Scientist: The target is the toxin HicA from Thermodesulfobacteriota.

Target sequence: MTTYDKRLERIKRNPKDVKFTDLVSILLHYGFVEVRSKGSHRIFKHPSWNGILTLQEIRGKAKPYQVRQAIKAIEEVKHENE

Starting binder: SSNMSKAEKKERIKELEAELAKLNQKLSELQKEMERAKAAGEGEDPELERQFDKYLKQIDESLDEVDELEDELD

In silico complex, binder last:
Amino acid sequence: MTTYDKRLERIKRNPKDVKFTDLVSILLHYGFVEVRSKGSHRIFKHPSWNGILTLQEIRGKAKPYQVRQAIKAIEEVKHENE
Amino acid sequence: SSNMSKAEKKERIKELEAELAKLNQKLSELQKEMERAKAAGEGEDPELERQFDKYLKQIDESLDEVDELEDELD
């Protein structure tokens, strides 16, 4: 299990206390790219994935629903590349 | 809110999550069109930007309500 796989498992266990910068680092590791930034919103895509992630930073933290959506997207990308 | 039962709060969360999924799909479609226009050398389209911002605001509002309802269920 890689360092990023361990970090992914940690945010799965507690999506309510995730630093925004940690979530972005995990997304970048799994191949997501930021395609747009607007105010507090950051928008991510992955070339092998047909969706879009909207993230919002509030006081350095990511919102729990958006953390859950990011995890789901990462897992979809991991399974498609296996 | 304080007037809703647990069952009503769970049902409202389902409605909001369905709306969030729909809004994300609309954003994805707009992002595809912005990427197509950029690749074609057409520049930025202010109408697409305005629609994108409108959907982001709706996402914010729905997500805030989900967060409130989930906190109330705990």

All structures and outcomes here come from computation, not from experimental measurement.

In the binder, E35 on the first helix forms a salt bridge with the target's K45, and E70 on the second forms one with its R68. Up, down or flat: predicted binding after E35M and E70N?

Colleague: Down. Neither new residue holds a steady contact, and the binder's M34 leaves the target's R36. Giving up both charge pairs together may be the cost, but neither edit can be singled out.

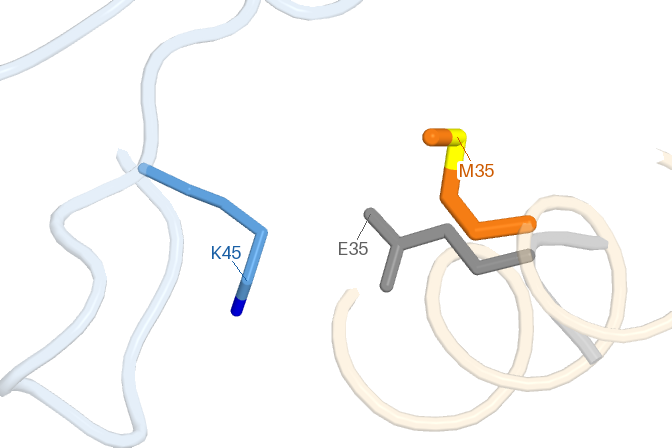
E35M beside the target's K45, with the old side chain gray, the new one orange and the target blue. Only one of the repeated predictions is pictured each time, with dashes for its possible hydrogen bonds; a bond that most other predictions lack is treated as absent in the text.

Scientist: The binder's D67 pairs with the target's K63, and E70 with its R68. Is the D67N, E70Q variant predicted to retain less affinity than the starting design?

Colleague: Yes, it retains less. N67 still rests against K63, but Q70 only grazes R68, and the binder's D64 also loses its bridge to K63. Neutral amides cannot form salt bridges, so the combined loss probably matters.

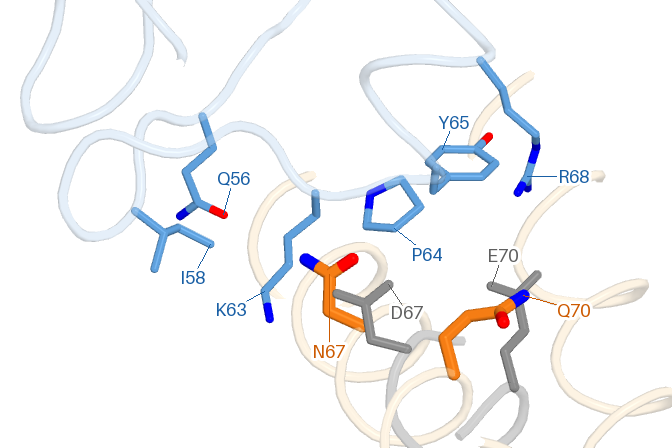
D67N and E70Q near the target's K63, Y65 and R68.

Scientist: On the binder's first helix, N24 and L27 only brush the target's I52 and T54. What verdict do the predictions give N24L with L27F?

Colleague: Unfavourable; binding goes down. L24 meets I52, and F27 lies against the target's I43, I52 and T54. However, the binder's M34, E35 and F52 each lose a contact, so the added bulk may unsettle the surrounding fit.

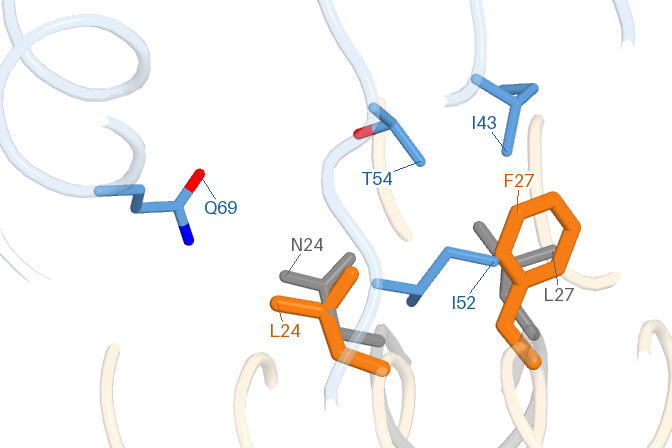
L27F and N24L by the target's I43, I52 and T54.

Scientist: Take L27R, replacing that same lightly touching leucine. Is it a help, a hindrance or neither for predicted binding?

Colleague: A major hindrance. The complex cannot be modelled with confidence, so there are no contacts to interpret. Plausibly, a long, charged side chain is hard to accommodate beside the target's hydrophobic I52.

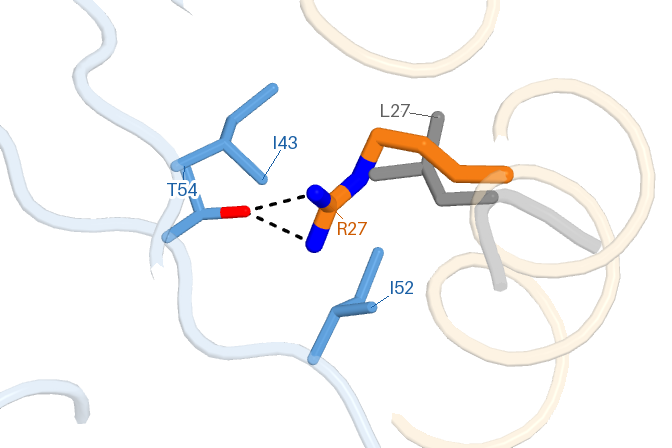
L27R with the target's I43, I52 and T54.

Scientist: The binder's E17 lies against the target's Y65, and D60 hydrogen-bonds to its H41. Is the E17M, D60H variant expected to bind more tightly than the starting design?

Colleague: No, far less tightly, and again no reliable binding arrangement emerges. Histidine might crowd H41, but the methionine could equally be responsible.

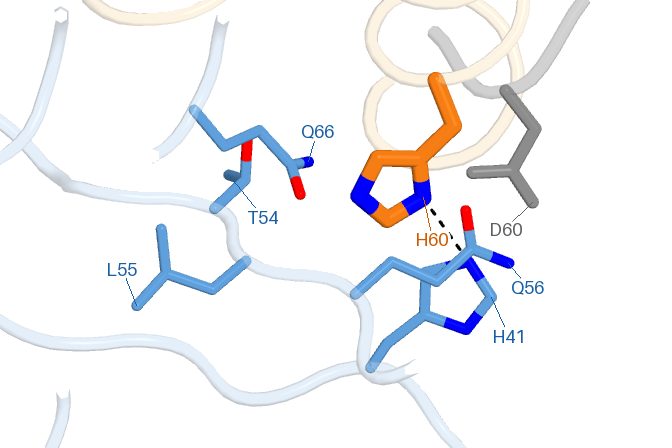
D60H with the target's H41, T54 and Q56.

Scientist: S28, on the binder's first helix, touches the target's I52. Up, down or flat: computed binding after S28L?

Colleague: Up, making this the best design so far. L28 covers both G51 and I52 in a target loop. Leucine probably buries more nonpolar surface there than serine can. The gain comes even though the binder's E35 loses its bridge to K45 and M34 leaves R36.

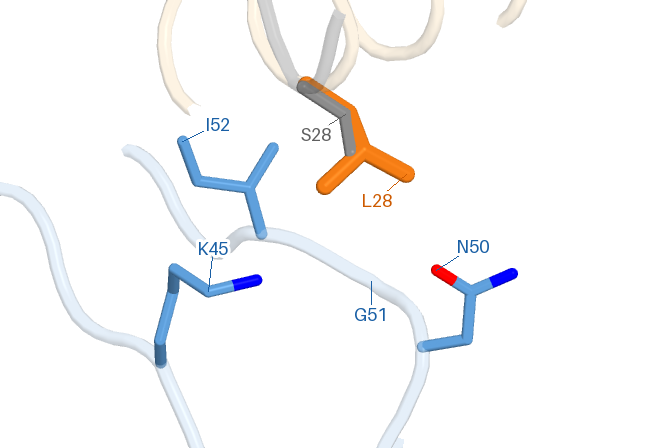
S28L beside the target's N50, G51 and I52.

Scientist: With L28 kept, the binder's D53 bridges to both R36 and K38 on a target strand. Does D53N retain less predicted affinity than the best design so far?

Colleague: Yes, it retains less. N53 still lies against K38, but both salt bridges disappear. Asparagine has nearly the same shape, so charge likely matters in this setting, where one aspartate serves two basic residues.

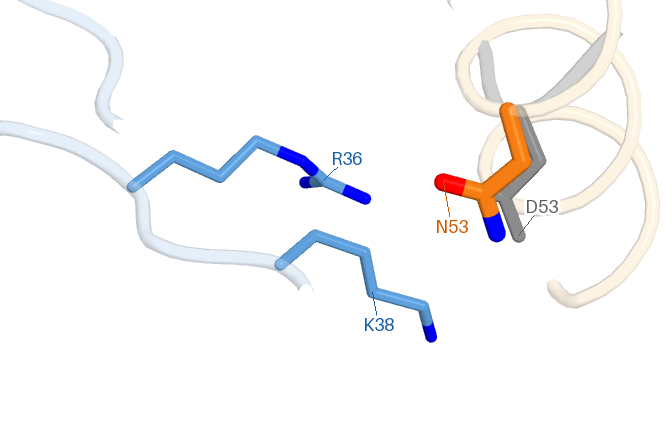
D53N facing the target's R36 and K38.

Scientist: D60, on the binder's second helix, leans on the target's H41 and hydrogen-bonds to it. What is the predicted verdict on D60S?

Colleague: Favourable; binding goes up, and S60 joins L28 in the best design so far. The serine hydrogen-bonds to the target's Q56 instead. A small, neutral hydroxyl may fit more easily, and it costs less to strip of water than a carboxylate does.

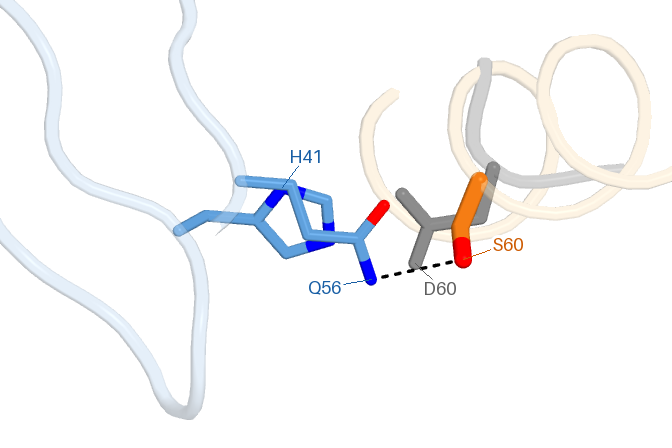
D60S near the target's H41 and Q56.

Scientist: The binder's N24 now hydrogen-bonds to the backbone of the target's I52. Is N24L alone a help, a hindrance or neither in the predictions?

Colleague: A hindrance. L24 rests on I52, and neighbouring binder leucines gain contacts, but its side chain cannot hydrogen-bond. The binder's E17 also loses a salt bridge it has been making to the target's R68. A polar residue seems better suited to this stretch of exposed backbone.

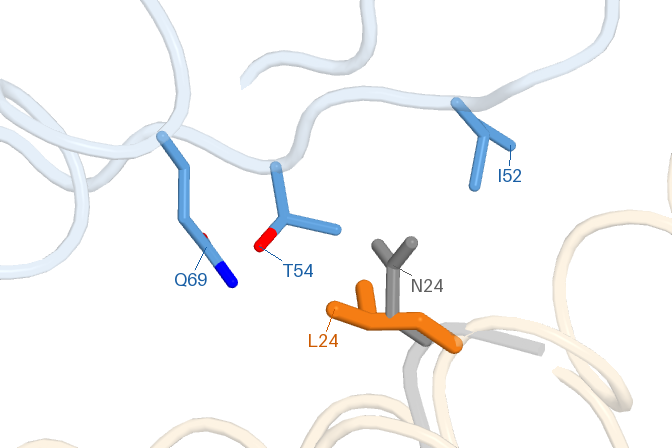
N24L by the target's I52, T54 and Q69.

Scientist: The binder's L20 sits against the target's Y65. Is L20I modelled to bind more tightly than the best design so far?

Colleague: No, less tightly. I20 still meets Y65, while the binder's N24 switches its hydrogen bond from the I52 backbone to the target's T54. The contacts offer no clear explanation, though isoleucine branches closer to the backbone and may sit less comfortably in the helix.

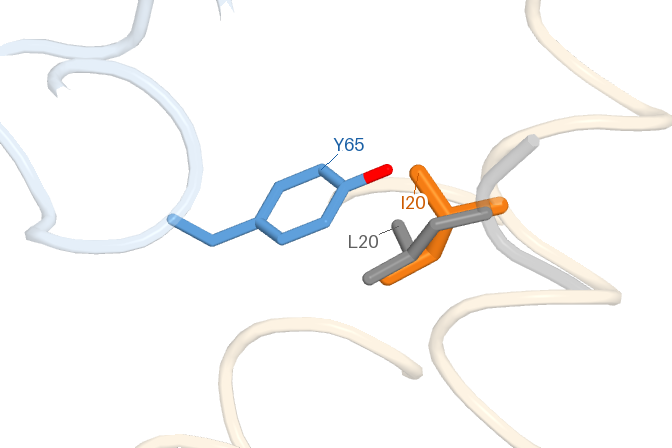
L20I against the target's Y65.

Scientist: The binder's D67 still forms its salt bridge with the target's K63. Up, down or flat: predicted binding after D67Y?

Colleague: Sharply down. Y67 reaches the target's I58, K63 and Q66 and hydrogen-bonds to Q66, but the bridge is gone and the binder's L63 loses touch with K63. Despite the new contacts, the large ring may distort the fit here.

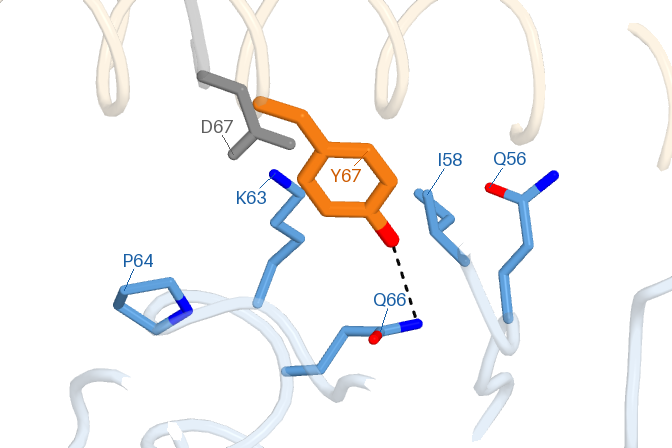
D67Y among the target's I58, K63 and Q66.

Scientist: The binder's Q31 touches the target's I52, and its L63 lies against the target's K63, Y65 and Q66. Is the Q31Y, L63V variant expected to retain less affinity than the best design so far?

Colleague: No, it holds more, and both edits carry forward. Y31 spreads across the target's V35, K45 and I52, while V63 keeps leucine's partners. The binder's V66 reaches Y65 and S60 hydrogen-bonds to K63, though D67 loses its bridge and E17 leaves Y65. The ring may cover more surface, or valine may let the helix settle closer; their shares cannot be separated.

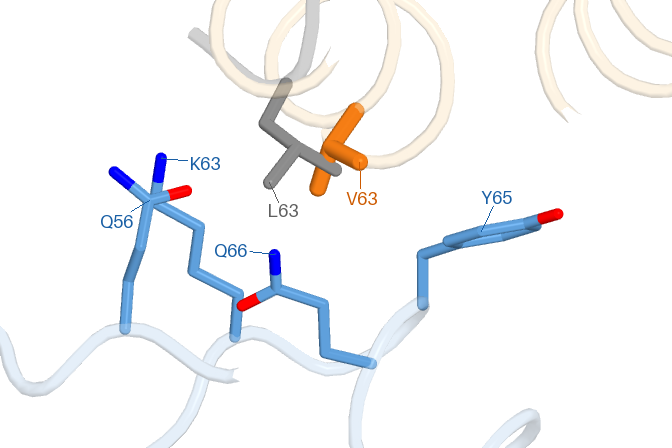
L63V by the target's K63, Y65 and Q66.

Scientist: The binder's E49 pairs with the target's R36, and E70 with its R68. What verdict do the predictions give E49Q with E70T?

Colleague: Neutral; binding is about flat, so neither is kept. Q49 has no stable partner, T70 scarcely reaches R68, and the binder's N24 loses its backbone hydrogen bond. These bridges lie toward the ends of the interface, where water may weaken their contribution.

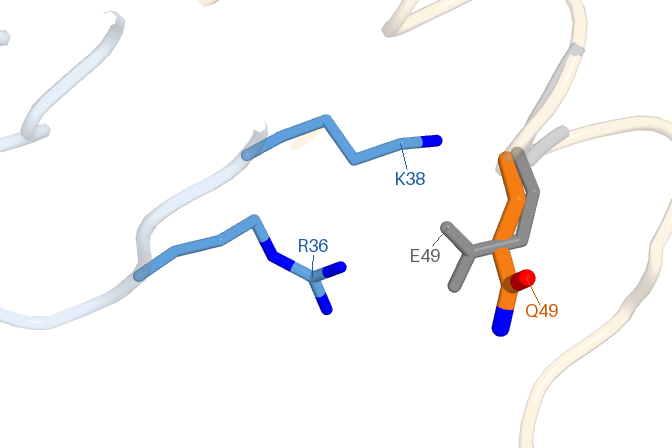
E49Q near the target's R36 and K38.

Scientist: The binder's Y31 covers the target's V35, K45 and I52. Would you call Y31H a help, a hindrance or neither for computed binding?

Colleague: Neither, really, and tyrosine stays. H31 keeps V35 and I52 but not K45. A smaller ring apparently covers that hydrophobic pair well enough.

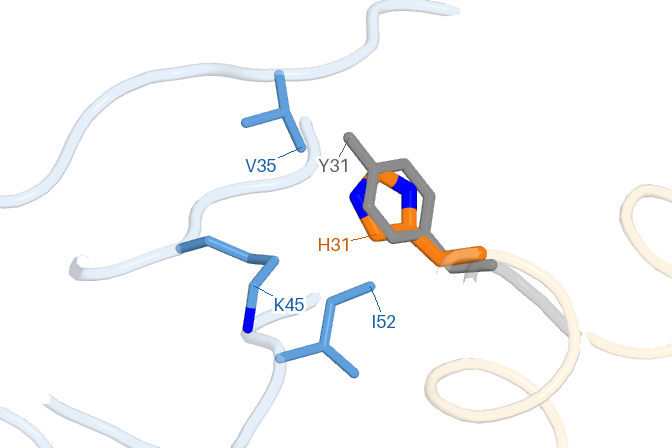
Y31H beside the target's V35, K45 and I52.

Scientist: E49R reverses the charge of the binder residue that pairs with the target's R36. Is it predicted to bind more tightly than the best design so far?

Colleague: No, about as tightly, so it is set aside. R49 puts a positive charge near R36, but the binder's E44 picks up a salt bridge to that arginine, which may offset the repulsion.

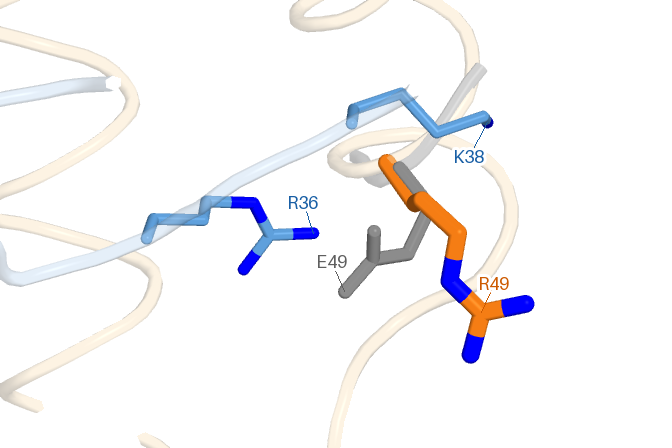
E49R near the target's R36 and K38.

Scientist: The binder's D53 now bridges only to the target's K38, and D71 pairs with its K16. Up, down or flat: modelled binding after D53A and D71F?

Colleague: About flat, and neither is adopted. Neither new residue keeps a steady contact. D53 has only one bridge to lose this time, and alanine favours helices more than asparagine does, which might explain the contrast with D53N. The paired edits could also mask each other.

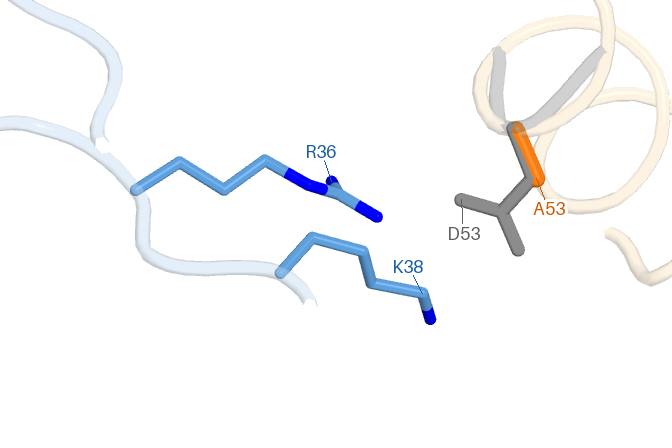
D53A facing the target's R36 and K38.

Scientist: The binder's E70 still pairs with the target's R68. Does E70H retain less predicted affinity than the best design so far?

Colleague: No, about the same, so glutamate stays. H70 hardly reaches R68, and the binder's E17 loses its bridge to that arginine too. Charge pairing with R68 seems to add little in this design.

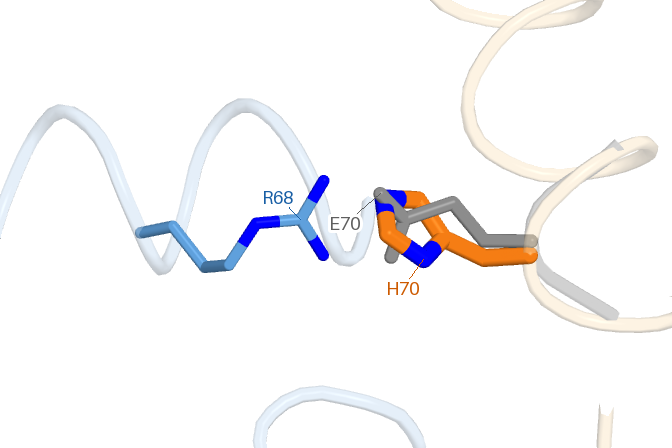
E70H beside the target's R68.

Scientist: Which design comes out best overall?

Colleague: The one carrying S28L, Q31Y, D60S and L63V. Its interface is modelled with confidence, and its predicted binding is far better than the starting design's.

Final sequence: SSNMSKAEKKERIKELEAELAKLNQKLLELYKEMERAKAAGEGEDPELERQFDKYLKQISESVDEVDELEDELD

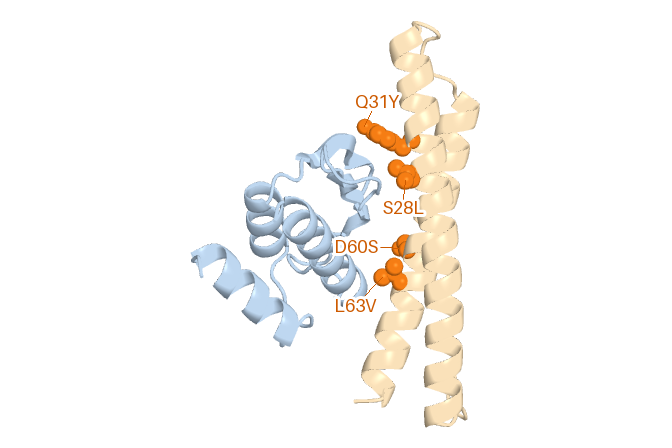
The final complex, with the target pale blue, the binder pale orange and the side chains that differ from the start as orange spheres.

Scientist: What does this target want from a binder?

Colleague: The predictions favour nonpolar cover around the target's I52: leucine at binder position 28, and a ring at 31 that also reaches V35, whether tyrosine or histidine. Against the target's Y65, they prefer leucine to isoleucine at binder position 20, with valines at 63 and 66 completing the patch, although V63 only appears together with Y31. They also favour polar side chains at binder positions 24 and 60: asparagine by the I52 backbone, and a small serine by the target's Q56.

The binder's acidic residues complement the target's lysines and arginines, but unevenly. Aspartate is the safer choice at 67 and 53, though the evidence at 53 is mixed, while 49 and 70 tolerate substitution in the improved design. The predictions argue most strongly against arginine at 27, tyrosine at 67 and the combination of methionine at 17 with histidine at 60. They also warn against adding hydrophobic bulk indiscriminately, since several variants gain contacts yet lose predicted affinity.